Target: PTS sugar transporter subunit IIA from Limosilactobacillus fermentum: MSLNVVLKKFTQISSYDEWIDKIFSVVKTGLPKNDIIRNINYRDSLGSSRIDKNLILPHIVNGELQESYVVISQINKAVRYIDCKPVSNAIVVVSKPNDPSVGSFIDRLVDDEFIQRICNGKLNNQKLRELLKGKR

Starting minibinder: MLSEEERRELRRRIGVIFVLSSLALYYQLKKEGLPLGPGFTLESIKEEASEEQVEAAIEEVEDEEMREKLRAFKEVLRRWKQ

Here is the predicted structure of the unmutated complex.
């Protein structure tokens, strides 16, 4: 079972709000962008989505999706997250309910080598493909 | 380099992140009368998280309205296990 994982890099992002707006301008969730941004802001008010020094994990579920996918988003200068600490990587999970391929991907997130390779500033499409193949 | 205990703790944290994201969206869509789509139910959220993760979310969340929803969510799932 495979999951589509794509890389999206942005430059000239000056705030977390701007970064989220940019992400959901290109990421299709099946819900209107303003509803998603409002939800992300509300969700952030409940607690941090940070899972590593430089990495947050936004998550959207929609039962109308044809397929789940993951967007790894990176910015060239860290912005201040809601905890007032810098962040420059986001793993955005857009999921159908109960999708086993998403669960398999999440199992990789507890692998510090996997996270290090994503967050070390050297990730590109070729390295992402190599990283995902090492899953077994 | 993470120990087995550290991996378990991180998995628990990821589960808390996902439970909160799912419930926040679920209740937003219900409140606004928007469709949830096939398979997006409170039960589907439970099947993606453990009771330990739900309890950790209750302890972590400062928002009382969401904390009450988490307690209700936990209670519904306990009755499911009868």
């Amino acid at each position: 079972m495979s999951l589509n994982v794509v890389l999206k890099k942005f430059t000239q992002i000056s705030s977390y709000d701007e970064w989220i707006d940019k992400i959901f301008s290109v990421v299709k969730t099946g819900l209107p962008k303003n509803d998603i941004i409002r939800n992300i802001n509300y969700r952030d008010s409940l607690g941090s989505s940070r899972i590593d020094k430089n990495l947050i994990l936004p998550h959207i579920v929609n039962g109308e999706l044809q397929e789940s996918y993951v967007v790894i988003s990176q910015i060239n200068k860290a912005v201040r997250y809601i905890d007032c600490k810098p962040v420059s990587n986001a793993i955005v999970v857009v999921s159908k309910p109960n999708d086993p391929s998403v669960g398999s991907f999440i199992d990789r997130l507890v692998d510090d080598e996997f996270i290090q390779r994503i967050c070390n500033g050297k990730l590109n499409n070729q390295k992402l493909r190599e990283l995902l193949k090492g899953k077994r | 380099m993470l120990s087995e205990e550290e991996r378990r703790e991180l998995r628990r944290r990821i589960g808390v992140i996902f439970v909160l994201s799912s419930l926040a969206l679920y209740y937003q869509l219900k409140k606004e009368g928007l469709p949830l789509g096939p398979g997006f139910t409170l039960e589907s959220i439970k099947e993606e998280a453990s009771e330990e993760q739900v309890e950790a979310a209750i302890e972590e969340v400062e928002d009382e309205e969401m904390r009450e929803k988490l307690r209700a969510f936990k209670e519904v799932l306990r009755r499911w296990k009868q």

Nothing here is measured: every structure and every effect on binding is a model's prediction.

## Design 1

Q: Is it correct that the binder mutations L36->E and G39->S are predicted to outperform the parent, our starting design?

A: No, they underperform badly. In the parent, loop residue L36 shares a backbone hydrogen bond with target G63, while G39 grazes target P97. The variant cannot be placed reliably, so neither mutation can be singled out.

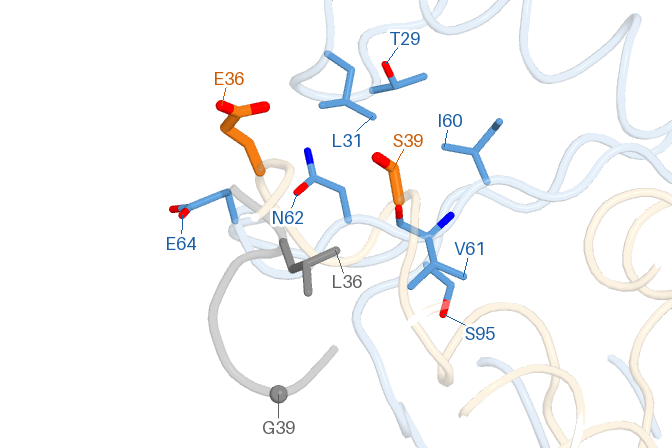
L36->E and G39->S, overlaid on the parent's pose near target V61, N62 and E64, with old side chains gray, new ones orange and target residues blue. In every panel, a dashed line is a polar contact in that particular model; the description keeps to bonds found in a majority of the models.

## Design 2

Q: Is the variant with I14->P and E48->D predicted to bind more strongly?

A: No, far more weakly, with no dependable pose. I14, in the first helix, packs against target L57 and L109, and E48 hydrogen-bonds to target N98's backbone. Proline probably distorts the helix, and aspartate may reach too short.

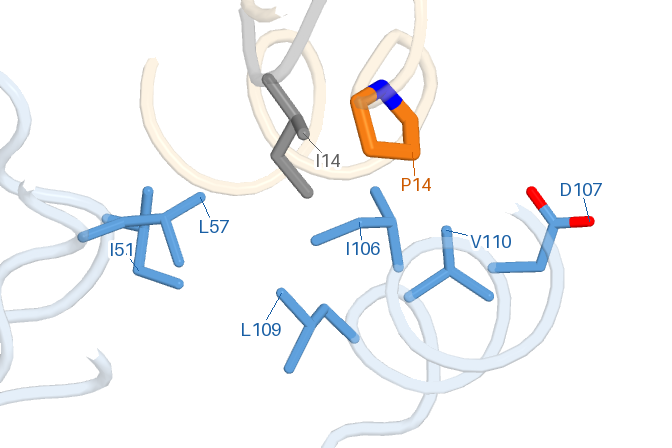
I14->P near target L57, I106 and L109.

## Design 3

Q: If L29->R and L34->K were adopted, would the model call them worth keeping?

A: Yes, predicted binding improves greatly. The leucines only brush target L31 and D35. R29, in the first helix, now forms a salt bridge with target E64, a plausible source of the gain, although loop residue K34 sits near the like-charged target R38. Elsewhere, R11 gains a salt bridge to target D111, while M1 and L2 release target D112. This becomes the parent.

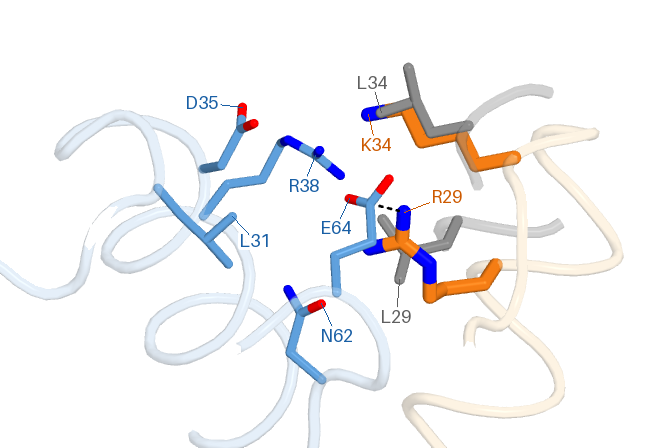
L29->R and L34->K near target D35, R38 and E64.

## Design 4

Q: Could you check whether R29->E with S44->A gives the target a stronger predicted partner?

A: No, a much weaker one. R29's salt bridge to target E64 disappears, as does S44's backbone hydrogen bond to target N98. Glutamate probably repels E64, though both mutations may contribute.

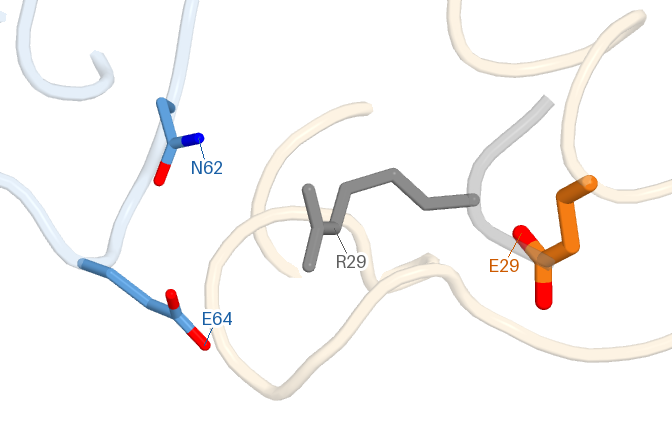
R29->E near target N62 and E64.

## Design 5

Q: Would you say S21->P with K34->Q is a predicted improvement on the parent?

A: No, a long step backward, and the pose is uncertain. S21 hydrogen-bonds to target R43 and H59. Proline removes its hydroxyl and likely kinks the helix, which may outweigh removing K34's charge beside target R38.

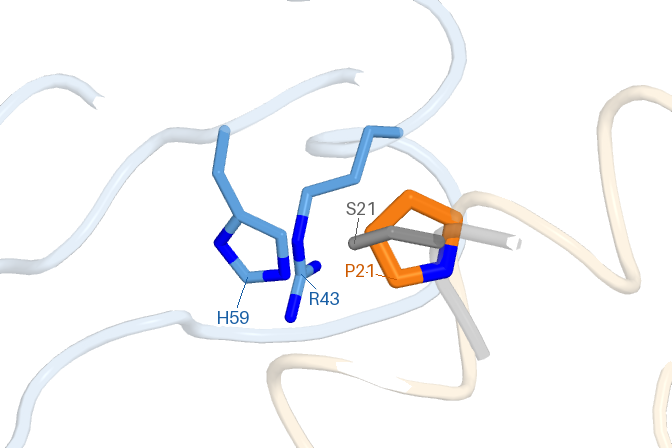
S21->P near target R43 and H59.

## Design 6

Q: Is it correct that R13->Q with E60->D is expected to outperform the parent?

A: No, it falls far short, without a trustworthy pose. R13 hydrogen-bonds to the backbone of target S48 and R50, whereas E60 only skims that loop. The shorter, neutral glutamine may be unable to replace those bonds.

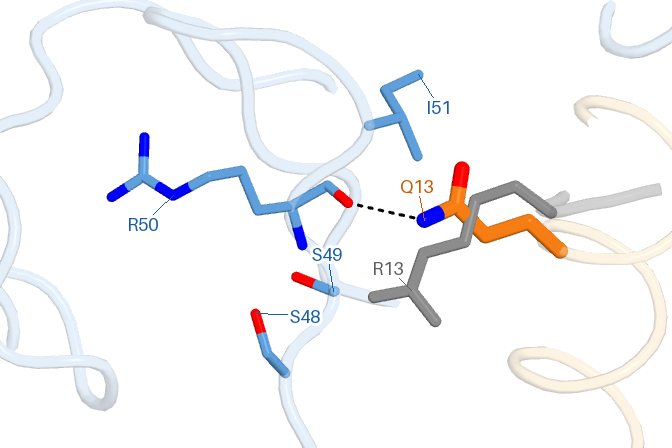
R13->Q beside target S48 through I51.

## Design 7

Q: Is the variant with L20->A and A24->L predicted to bind more strongly?

A: No, much more weakly. L20 packs against target R43 and L46, but alanine hardly reaches R43. L24 extends its position's contact from target Y42 to R43 and L46, while R11 loses its bridge to target D111. Moving the bulk one helical turn apparently fails to compensate.

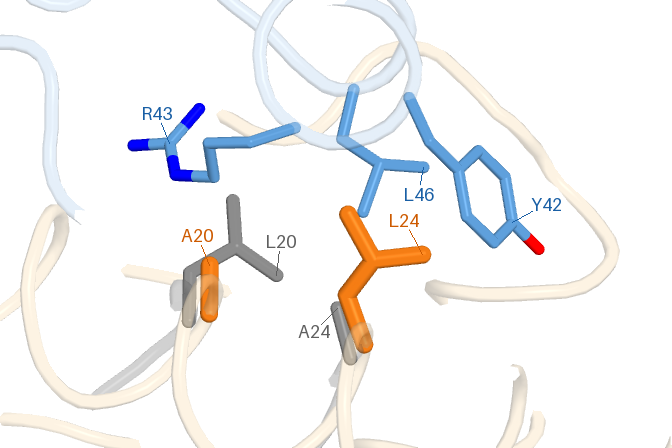
L20->A and A24->L near target Y42, R43 and L46.

## Design 8

Q: Would G39->I and M66->F be worth keeping for predicted binding?

A: No, it declines sharply. I39 now rests against target G63, and F66 meets target L46 as methionine did. Yet R11, I14 and I17 lose contacts with target D111, I106 and R43, respectively, as others form. The added bulk may shift the first helix.

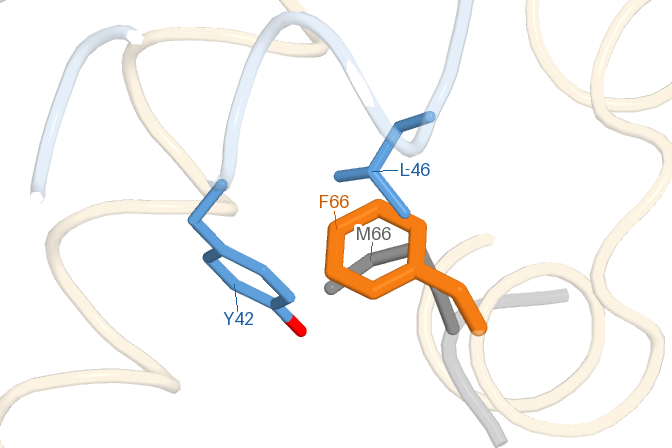
M66->F near target Y42 and L46.

## Design 9

Q: Does Q28->F with P38->L give the target a stronger partner in the model?

A: No, a far weaker one. Q28 packs against target Y42, and phenylalanine adds target R38 and N39, while binder position 38 loses its light touch on target G63 and P97. An aromatic ring may suit this polar patch poorly, or the loop may need proline's rigidity.

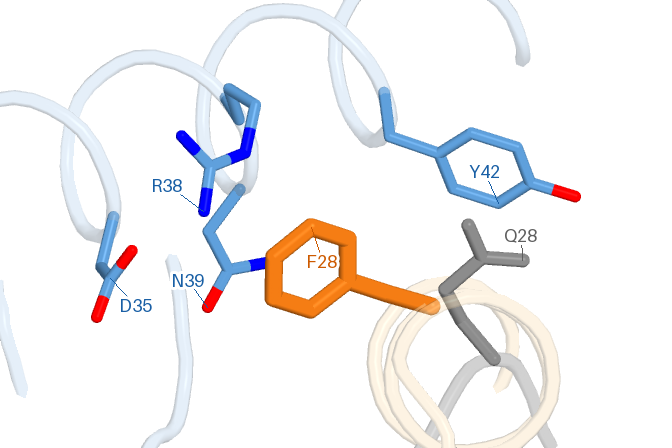
Q28->F near target R38, N39 and Y42.

## Design 10

Q: Is I17->E with K34->S predicted to improve on the parent?

A: No, it is a major setback, with no reliable placement. I17 packs against target S49, and its backbone hydrogen-bonds to target R43. Burying a charge here is probably costly, though K34 also changes.

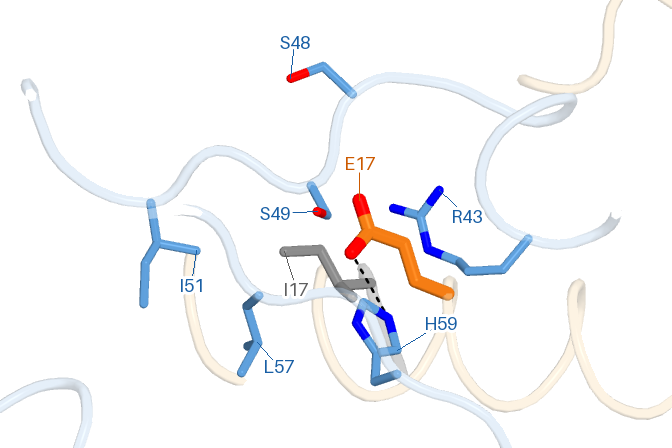
I17->E near target R43, S49 and L57.

## Design 11

Q: Is it fair to expect R11->A with P38->L to outperform the parent?

A: No, it is predicted to underperform severely, and its pose is unresolved. R11 forms salt bridges with target D107 and D111 and leans on target V110. Alanine cannot pair with those acids, but P38->L also appears in design 9 and may share responsibility.

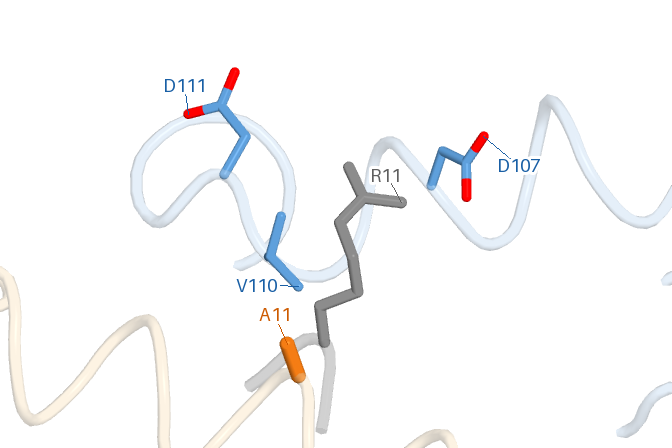
R11->A near target D107, V110 and D111.

## Design 12

Q: Is the variant with K34->I and S44->E predicted to bind more strongly?

A: No, far more weakly. Isoleucine removes the like-charge pairing with target R38 but makes no lasting contact. E44 merely grazes target N98, losing serine's backbone hydrogen bond. As in design 4, losing that bond accompanies a decline, suggesting it matters.

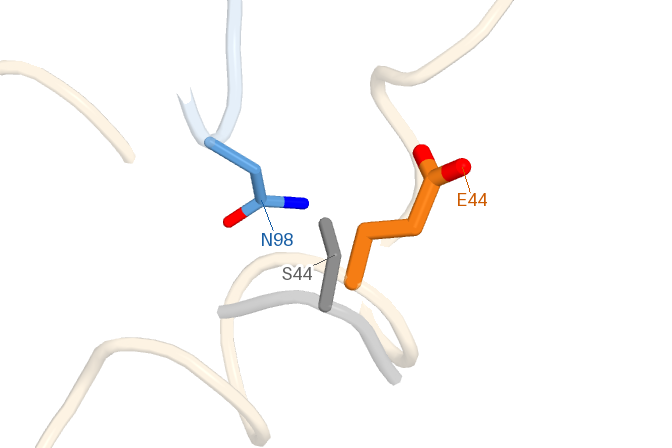
S44->E beside target N98.

## Design 13

Q: If L36->R and P38->A were adopted, would they help predicted binding?

A: No, it drops steeply, and the model finds no convincing pose. Both original residues only brush the target around G63, so contacts explain little. They may instead maintain the binder loop's shape.

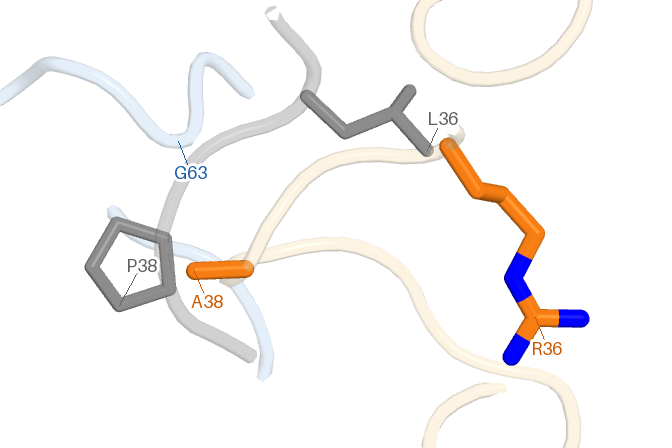
L36->R and P38->A, overlaid on the parent's pose near target G63.

## Design 14

Q: Could you check whether L25->H with K46->L makes a stronger predicted partner?

A: Yes, a stronger one. L25 packs against target N39, I60 and V61. Histidine keeps the first two contacts and hydrogen-bonds to the backbones of N39 and V61, likely satisfying polar groups that leucine cannot. Position 46 has no steady target contact either way, though an indirect contribution is possible. This becomes the parent.

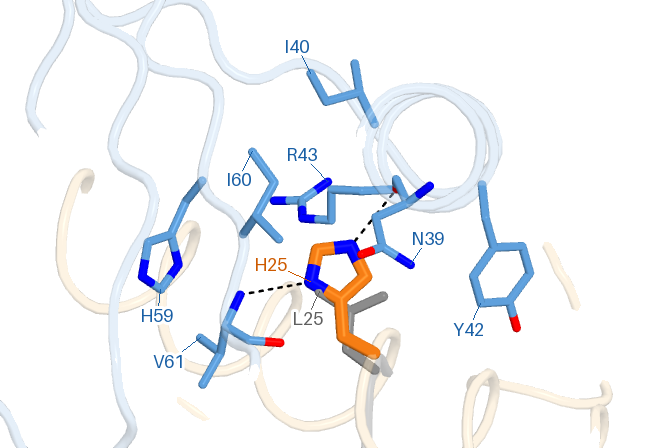
L25->H near target N39, I60 and V61.

## Design 15

Q: Would you call L10->Y with A24->S a predicted improvement?

A: No, a step backward. Y10 packs against target I51 and V110 as leucine does, and position 24 still meets target Y42. However, R11 loses target D107 and I14 loses target I106, perhaps because the larger ring nudges the helix.

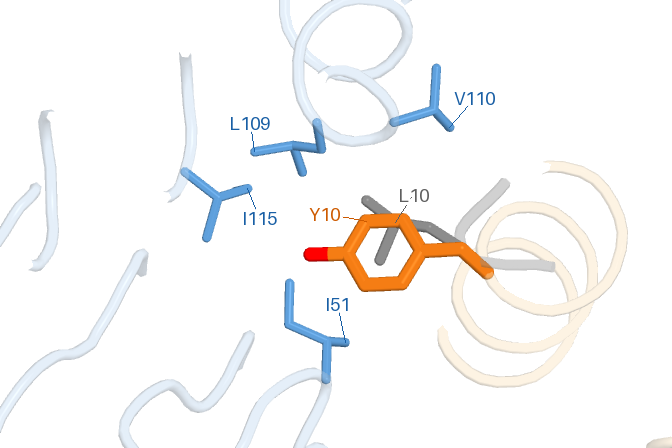
L10->Y near target I51 and V110.

## Design 16

Q: Is it correct that M1->Q with R7->G is predicted to outperform the parent?

A: No, it underperforms. M1's packing against target E113 vanishes, and position 7 retains only a faint touch on target V110. Glycine may also loosen the helix.

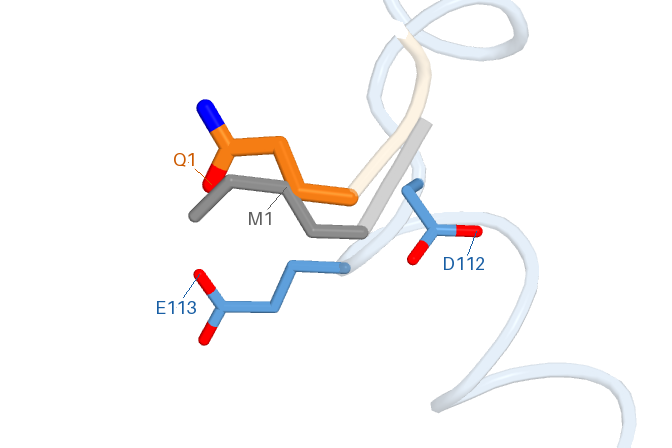
M1->Q near target D112 and E113.

## What the predictions favor

The best design is design 14, which carries L25->H, L29->R, L34->K and K46->L and is predicted to bind far better than the start: MLSEEERRELRRRIGVIFVLSSLAHYYQRKKEGKPLGPGFTLESILEEASEEQVEAAIEEVEDEEMREKLRAFKEVLRRWKQ

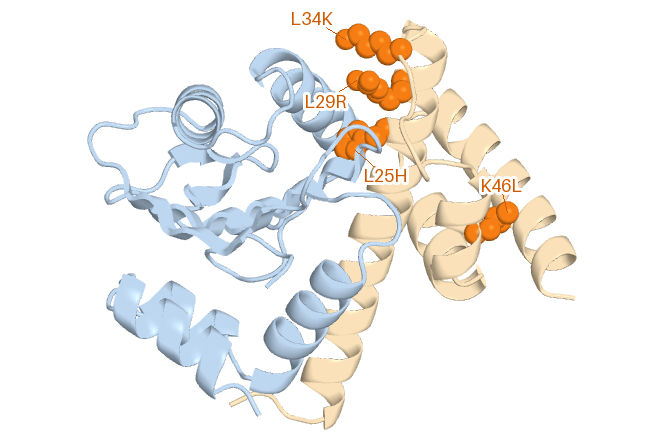
The final complex, with the target pale blue, the binder pale orange and mutated side chains as orange spheres.

Because mutations come in pairs, individual roles remain inferences. The predictions favor an unbroken first helix carrying most of the interface. Hydrophobic L10, I14 and F18 cover target I51, L57, V93, I106 and V110, with I17 against target S49. Bulky L20 and small A24 fit the target's Y42, R43 and L46.

Polar side chains need matched partners: R11 for target D107, R29 for target D35 and E64, and S21 for target R43 and H59. R13, H25 and Q28 hydrogen-bond to the target's backbone. Beyond the helix, K34 pairs with target D35 in the final model despite nearby R38, while S44 and E48 hold target N98.

The predictions disfavor proline or glycine in the first helix, acids at binder positions 17 and 29, shortening the arginines, and extra bulk where packing already exists. They also favor leaving the binder's L36, P38 and G39 alone, however light their contacts look.